The target is a ferritin-like domain-containing protein from Myxococcia.

Target sequence: MTASHAVREEWRARIAAEYTSAAVTQHLVLWLIQAGAPPDLIEAGLAIVADELVHSRMSHEVYVAAGGTQPPSIDRDQLGLSRRSEQLELDILRVAVRVFCLGETVAVPLFSHLRADCTEPIAREALDRILRDEVRHRDFGWDLLDWLLSTPLADEVPAIVATALPQMFAELEATYGKENEVVASDGGQIAPADRAWGLAAPRDYAEILARTFEKDYRPRFAARDIALPIP

Starting minibinder sequence: SELAELLALMSDDLAREFRDLIRRAVAVAASGDDDQVEELTDIDVETVALARRVGARNGLDPREVAYRIKRVTKQVVEALV

In silico complex, binder last:
Amino acid sequence: MTASHAVREEWRARIAAEYTSAAVTQHLVLWLIQAGAPPDLIEAGLAIVADELVHSRMSHEVYVAAGGTQPPSIDRDQLGLSRRSEQLELDILRVAVRVFCLGETVAVPLFSHLRADCTEPIAREALDRILRDEVRHRDFGWDLLDWLLSTPLADEVPAIVATALPQMFAELEATYGKENEVVASDGGQIAPADRAWGLAAPRDYAEILARTFEKDYRPRFAARDIALPIP
Amino acid sequence: SELAELLALMSDDLAREFRDLIRRAVAVAASGDDDQVEELTDIDVETVALARRVGARNGLDPREVAYRIKRVTKQVVEALV
């Protein structure tokens, strides 16, 4: 049975997002090898690349089941990372914090919420798999941060992260919070049929992010003496 | 073993805390429940706090100790789950 345009649009976006995540993570793995990271971190990164490709394939299967007929829109130029710093480890740190500590941490409660009301079997199967994998992806980010805190850069890392966090949180909020607040004020409800396909209301995203900030980000960064910006 | 080396750095009380953290991490992994976010956050925060106490006792950088504790914990979880 064909789903709504919103369902097709969301699942199409997930194909590209997961595929891009695989490419970004593969690039990060090369940086980890070049930096001499411990073999278990390198192996964990490779496992994440494989997970993201599975997620992309499953998202494509859901898109087709939802009536999607267009090829995924993937920008080759976004399939990687760019060096910004003289020290490779500082580029690794930026990606570890932005993509994994921040992005993957909120992804866990988000996918748990998306799955909760998802009754469409093919979509629920995809969300079940993604959620199981995202727990390990979140752990990877904090493991990377702790590895970097165990290197000669350790004394510099807290200040560098604290300086970068305001912009990184603003980007995360633009994705989930502030822009969703505007949509929510316009009565942005989601149809039960769309929830059955694993979508959530914009307000739900903002609420999950706010809770994640207080329950995850704040205590985890504080434990590492990294000052958190005021929300 | 890395576990034995870490335990050698700990008092009886610290070793008990470490074993408790490992037990809790194994339980989360074995449960198959995917939304034990608060317990995983508590484990993470307590691991860093434990590492500071171990580091202080031994004149070691607590950030290096935290990384070692997390690695060993992950190895034990993988072996048992």
């Amino acid at each position: 049975m064909t789903a709504s345009h919103a369902v097709r649009e969301e699942w199409r976006a997930r194909i590209a997002a997961e595929y891009t995540s695989a490419a970004v993570t593969q690039h990060l793995v090369l940086w980890l090898i070049q930096a001499g990271a411990p073999p278990d971190l390198i192996e964990a990164g490779l496992a994440i690349v494989a997970d993201e490709l599975v997620h992309s394939r499953m998202s494509h299967e859901v898109y087709v089941a939802a009536g999607g007929t267009q090829p995924p829109s993937i920008d080759r130029d976004q399939l990687g990372l760019s060096r910004r710093s003289e020290q490779l480890e500082l580029d690794i740190l930026r990606v570890a914090v932005r993509v994994f500590c921040l992005g993957e941490t909120v992804a866990v409660p988000l996918f748990s919420h998306l799955r909760a009301d998802c009754t469409e079997p093919i979509a629920r199967e995809a969300l079940d798999r993604i959620l199981r994998d995202e727990v390990r992806h979140r752990d990877f980010g904090w493991d990377l941060l702790d590895w970097l805190l165990s290197t000669p850069l350790a004394d510099e890392v807290p200040a560098i992260v604290a300086t970068a966090l305001p912009q990184m949180f603003a980007e995360l909020e633009a994705t989930y919070g502030k822009e969703n607040e505007v949509v929510a004020s316009d009565g942005g409800q989601i149809a039960p049929a769309d929830r059955a396909w694993g979508l959530a209301a914009p307000r739900d995203y903002a609420e999950i992010l706010a809770r994640t900030f207080e329950k995850d980000y704040r205590p985890r960064f504080a434990a590492r003496d990294i000052a958190l910006p005021i929300p | 073993s890395e576990l034995a080396e870490l335990l050698a750095l700990m008092s009886d009380d610290l070793a008990r805390e470490f074993r408790d953290l490992i037990r809790r991490a194994v339980a989360v992994a074995a449960s198959g429940d995917d939304d034990q976010v608060e317990e995983l956050t508590d484990i993470d925060v307590e691991t860093v706090a434990l590492a500071r106490r171990v580091g202080a006792r031994n004149g070691l950088d607590p950030r290096e100790v935290a990384y070692r504790i997390k690695r060993v914990t992950k190895q034990v979880v993988e072996a048992l789950v």

All structures and binding outcomes here are computed predictions, not laboratory measurements.

## Variant 1: A66N

Does A66N improve binding, or is it a liability?

Prediction: It improves binding greatly. On binder helix 4, Ala66 makes no lasting target contact, whereas Asn66 hydrogen-bonds to target Asp146. Giving that carboxylate a neutral hydrogen-bond donor probably explains the gain. A66N joins the baseline, the best design so far.

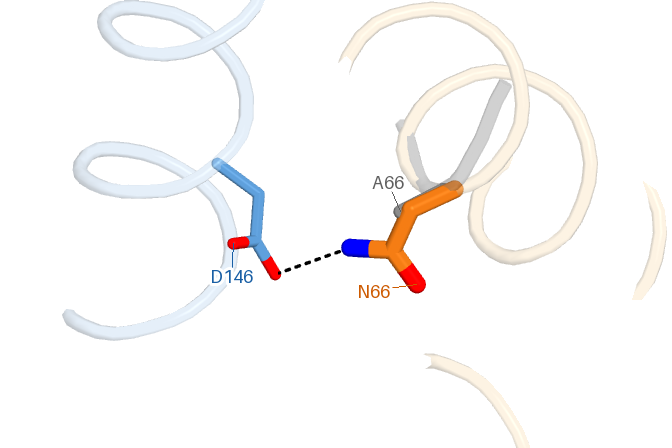
A66N beside target Asp146, with the old side chain gray, the new one orange and the target blue. Throughout, dashed lines are the polar contacts of just the one model drawn; the description keeps to bonds found in a majority of the models.

## Variant 2: V37I

Does V37I favour or disfavour binding?

Prediction: It does neither, so the baseline stands. Valine and isoleucine at this helix 3 position both rest against target Val108, and the extra carbon finds no new partner.

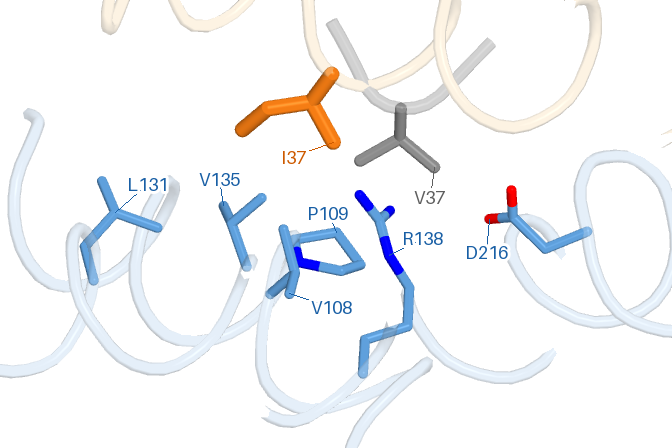
V37I with target Val108, Leu131 and Val135.

## Variant 3: K70N

Does K70N reduce the binder's affinity?

Prediction: No, affinity seems steady. On helix 4, Lys70 forms salt bridges with target Asp143 and Asp146 and hydrogen-bonds to the target's Trp142 backbone. Asn70 only hydrogen-bonds to Asp146, but removing a positive charge near target Arg224 may offset the losses. Lys70 stays.

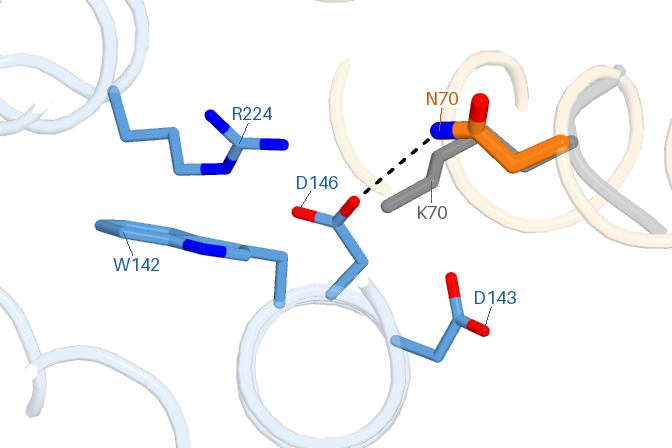
K70N with target Trp142, Asp143, Asp146 and Arg224.

## Variant 4: D44E

What happens to binding when the binder carries D44E?

Prediction: Binding probably deteriorates sharply, so Asp44 remains. On helix 3, either acid pairs with target Arg220 and Arg224 while lying near target Asp146. The longer glutamate also presses against Arg224, and binder Val37, Leu40 and Thr41 lose packing contacts, suggesting that the added length disturbs the helix's fit.

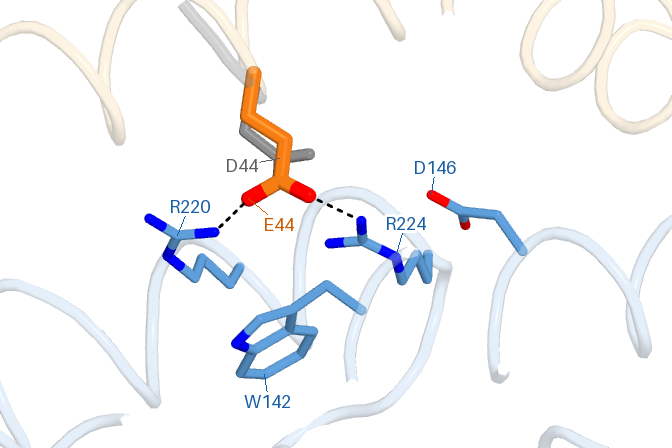
D44E with target Asp146, Arg220 and Arg224.

## Variant 5: R52K

Should R52K be considered a gain-of-binding variant?

Prediction: Yes, it gains binding and enters the baseline. Lys52, on helix 3, keeps arginine's hydrogen bond to the backbone of target Ala223 but lacks its salt bridge to target Asp225 in this model. Elsewhere, binder Asp34 gains a hydrogen bond to target Ser112, and binder Val37 meets target Arg138. The local contacts alone do not explain the improvement.

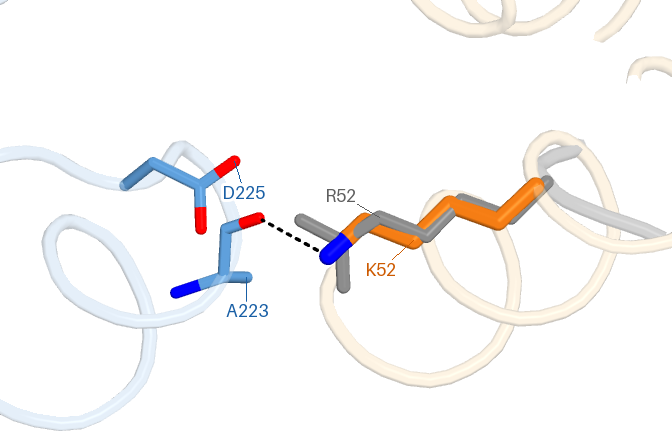
R52K with target Ala223 and Asp225.

## Variant 6: N66E

Does N66E improve binding, or is it a liability?

Prediction: It is a serious liability. Binder Asn66 hydrogen-bonds to target Asp146, whereas Glu66 sets a negative charge against it. Repulsion probably replaces attraction, and binder Arg63 also loses contact with target Ala154. The baseline keeps Asn66.

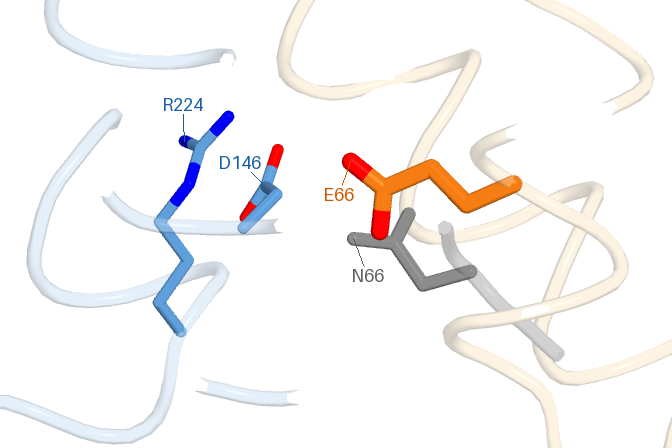
N66E with target Asp146 and Arg224.

## Variant 7: V45E

Does V45E favour or disfavour binding?

Prediction: It disfavours binding and is dropped. Val45, on helix 3, nestles against target Pro219 and Ala223, while Glu45 retains only Pro219. A charged group seems poorly suited to this nonpolar patch.

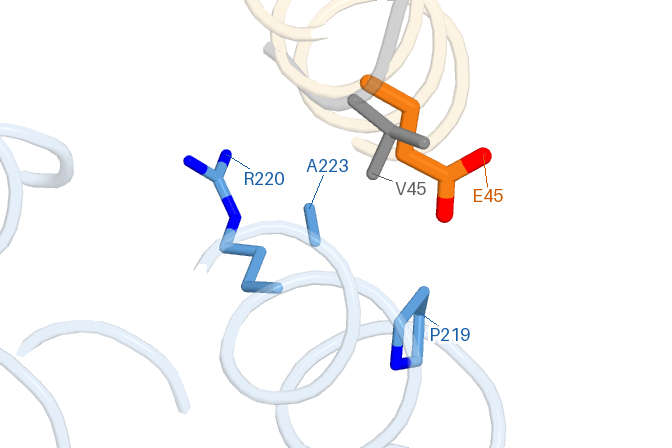
V45E with target Pro219, Arg220 and Ala223.

## Variant 8: R71H

Does R71H reduce the binder's affinity?

Prediction: No, affinity seems unchanged. On helix 4, Arg71 only grazes target Asp40 in the baseline model, while His71 hydrogen-bonds to it. Lost packing by binder Glu64 and Tyr67 may cancel any benefit. Arg71 stays.

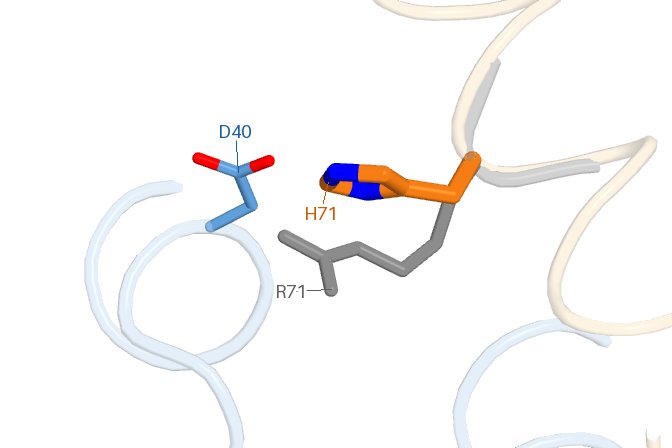
R71H beside target Asp40.

## Variant 9: L40D+E64A

What happens to binding with L40D+E64A?

Prediction: Binding probably improves, and both mutations enter the baseline. On helix 3, Leu40 hardly reaches target Arg138, but the binder's new Asp40 forms a salt bridge with it. On helix 4, Ala64 gives up most of Glu64's contact with target Ser150. The new charge pair is a plausible contributor, though neither mutation is tested alone.

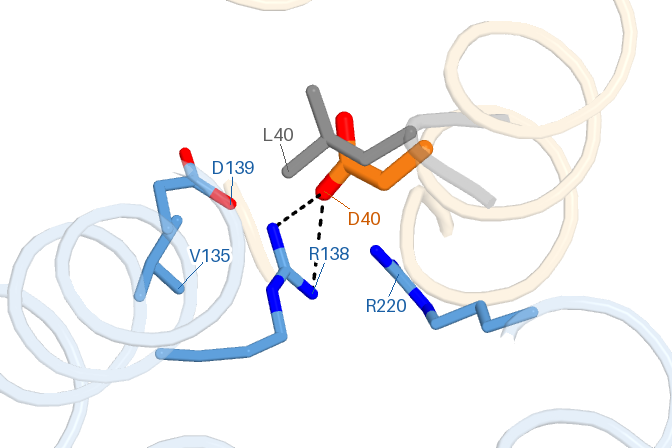
L40D with target Arg138, Asp139 and Arg220.

## Variant 10: T41K

Should T41K be considered a gain-of-binding variant?

Prediction: No, the effect is neutral. Thr41, on helix 3, hydrogen-bonds to target Asp216 and Arg220. Lys41 loses those bonds but lies against both residues and target Pro219, so packing by its long side chain may compensate. Thr41 is retained.

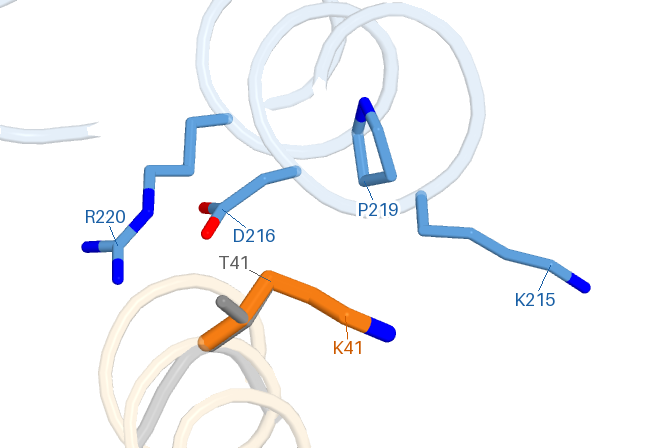
T41K with target Asp216, Pro219 and Arg220.

## Variant 11: D40E

Does D40E improve binding, or is it a liability?

Prediction: Neither; it is neutral. Binder Glu40 preserves aspartate's packing and salt bridge with target Arg138, suggesting that this site accepts an acid of either length. The baseline keeps aspartate.

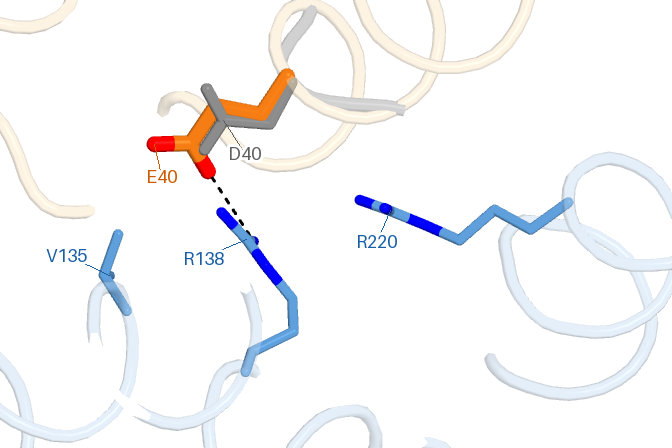
D40E with target Val135, Arg138 and Arg220.

## Variant 12: T41D+R63N

Does T41D+R63N favour or disfavour binding?

Prediction: It strongly disfavours binding and is dropped. Binder Asp41 trades threonine's hydrogen bonds for a salt bridge with target Arg220, but brings negative charge close to target Asp216. On helix 4, Asn63 loses arginine's salt bridge to target Asp155 and hydrogen-bonds to the target backbone at Leu149 instead of Ala154. Either mutation, or both, could be responsible.

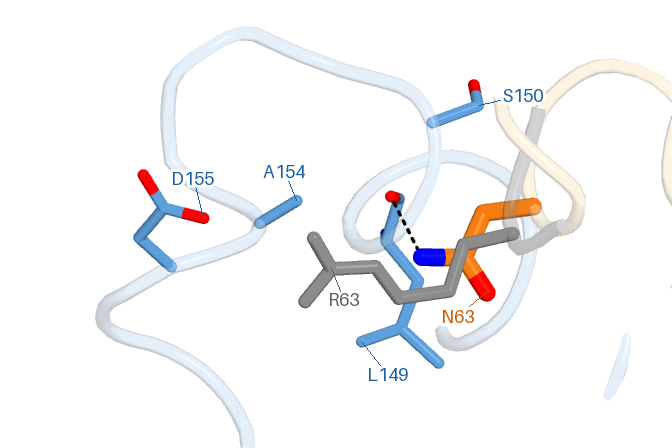
R63N with target Leu149, Ser150, Ala154 and Asp155.

## Variant 13: D40W+V45Y

Does D40W+V45Y reduce the binder's affinity?

Prediction: Yes, affinity seems to fall steeply. Binder Trp40 touches target Arg138 without aspartate's salt bridge, while binder Tyr45, like valine, contacts target Pro219 and Ala223. Binder Thr41 also loses its hold on target Arg220. Lost charge or added bulk may be at fault, but the effects cannot be separated. Neither mutation is kept.

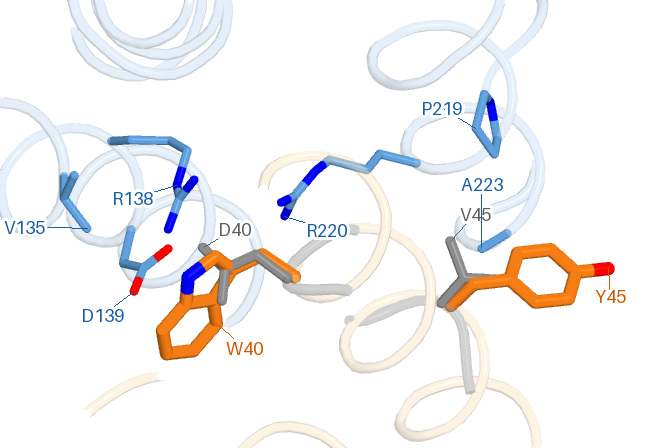
D40W+V45Y with target Arg138, Pro219, Arg220 and Ala223.

## Variant 14: R63Q

What happens to binding when the binder carries R63Q?

Prediction: Binding probably becomes much weaker, so Arg63 stays. Binder Gln63 touches target Leu149 and Ser150 but loses arginine's bonds to target Ala154 and Asp155. Binder Tyr67 also loses much of its packing. Arginine's reach and charge appear to anchor this part of helix 4, consistent with the result for T41D+R63N.

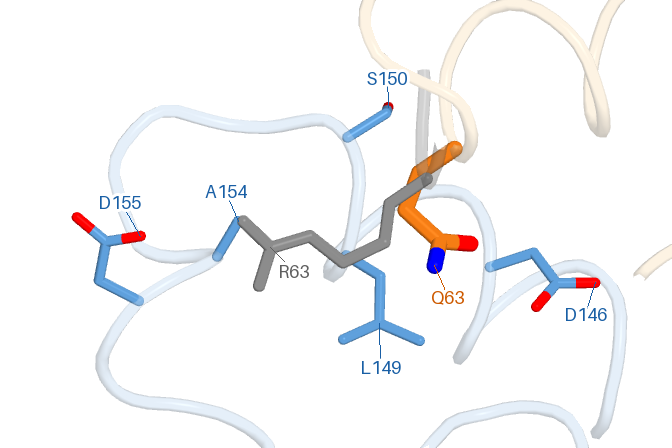
R63Q with target Leu149, Ser150, Ala154 and Asp155.

## Variant 15: V45K

Should V45K be considered a gain-of-binding variant?

Prediction: No, it loses binding. Binder Lys45 merely brushes target Pro219 and Ala223, where valine sits snugly. Since glutamate also fares worse, this patch seems to prefer a nonpolar partner to either charge. Val45 remains.

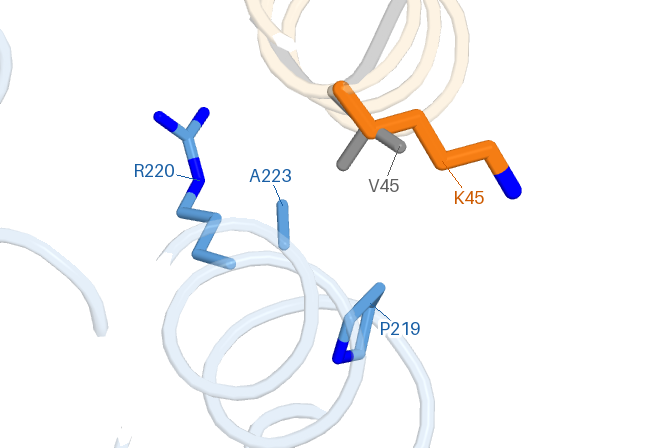
V45K with target Pro219, Arg220 and Ala223.

## Variant 16: L14Q+K70R

Does L14Q+K70R improve binding, or is it a liability?

Prediction: Neither; binding stays level and the baseline stands. On helix 2, neither Leu14 nor Gln14 makes lasting target contact. Binder Arg70 keeps lysine's salt bridges to target Asp143 and Asp146 and adds packing against target Trp142, but still lies near the positive charge of target Arg224.

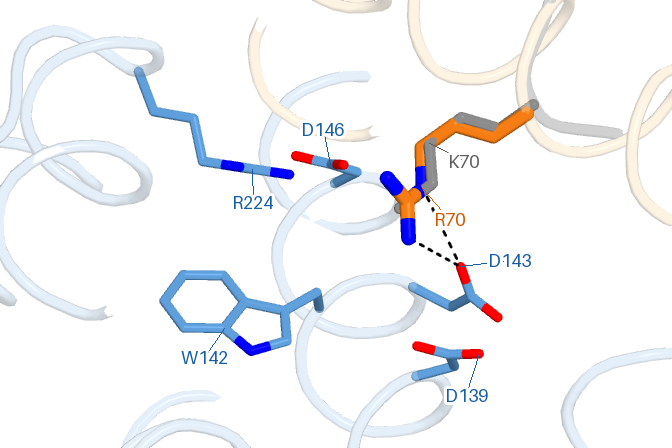
K70R with target Trp142, Asp143, Asp146 and Arg224.

## What the target wants

The best design carries L40D+R52K+E64A+A66N. It is predicted to bind far better than the start, with a confidently modelled interface.

Final sequence: SELAELLALMSDDLAREFRDLIRRAVAVAASGDDDQVEEDTDIDVETVALAKRVGARNGLDPRAVNYRIKRVTKQVVEALV

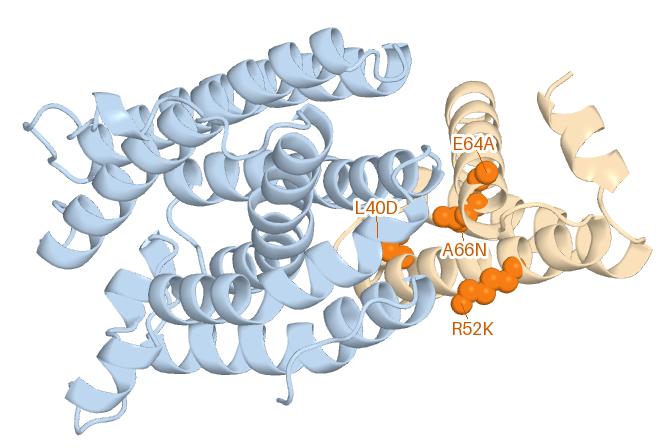
The final complex, with the target pale blue, the binder pale orange and the side chains of L40D+R52K+E64A+A66N as orange spheres.

On binder helix 3, the predictions favour acids facing the target's arginines: aspartate or glutamate at position 40 for Arg138, and the shorter aspartate at 44 for Arg220 and Arg224. Nonpolar Val45, alongside the untested Val48, covers the target's Pro219 and Ala223 patch. Lysine is preferred to arginine at 52, and in the final model it does pair with target Asp225.

On helix 4, they favour long, positive Arg63 reaching target Asp155 and neutral Asn66 hydrogen-bonding to target Asp146, with binder Tyr67 supplying aromatic packing nearby. Binder positions 37, 70 and 71 tolerate the substitutions tried, and 41 accepts threonine or lysine.

The predictions argue against lengthening the binder's Asp44, placing either charge at 45, putting glutamate at 66 or replacing Arg63 with a shorter amide. They also disfavour introducing bulky aromatics at 40 and 45 together.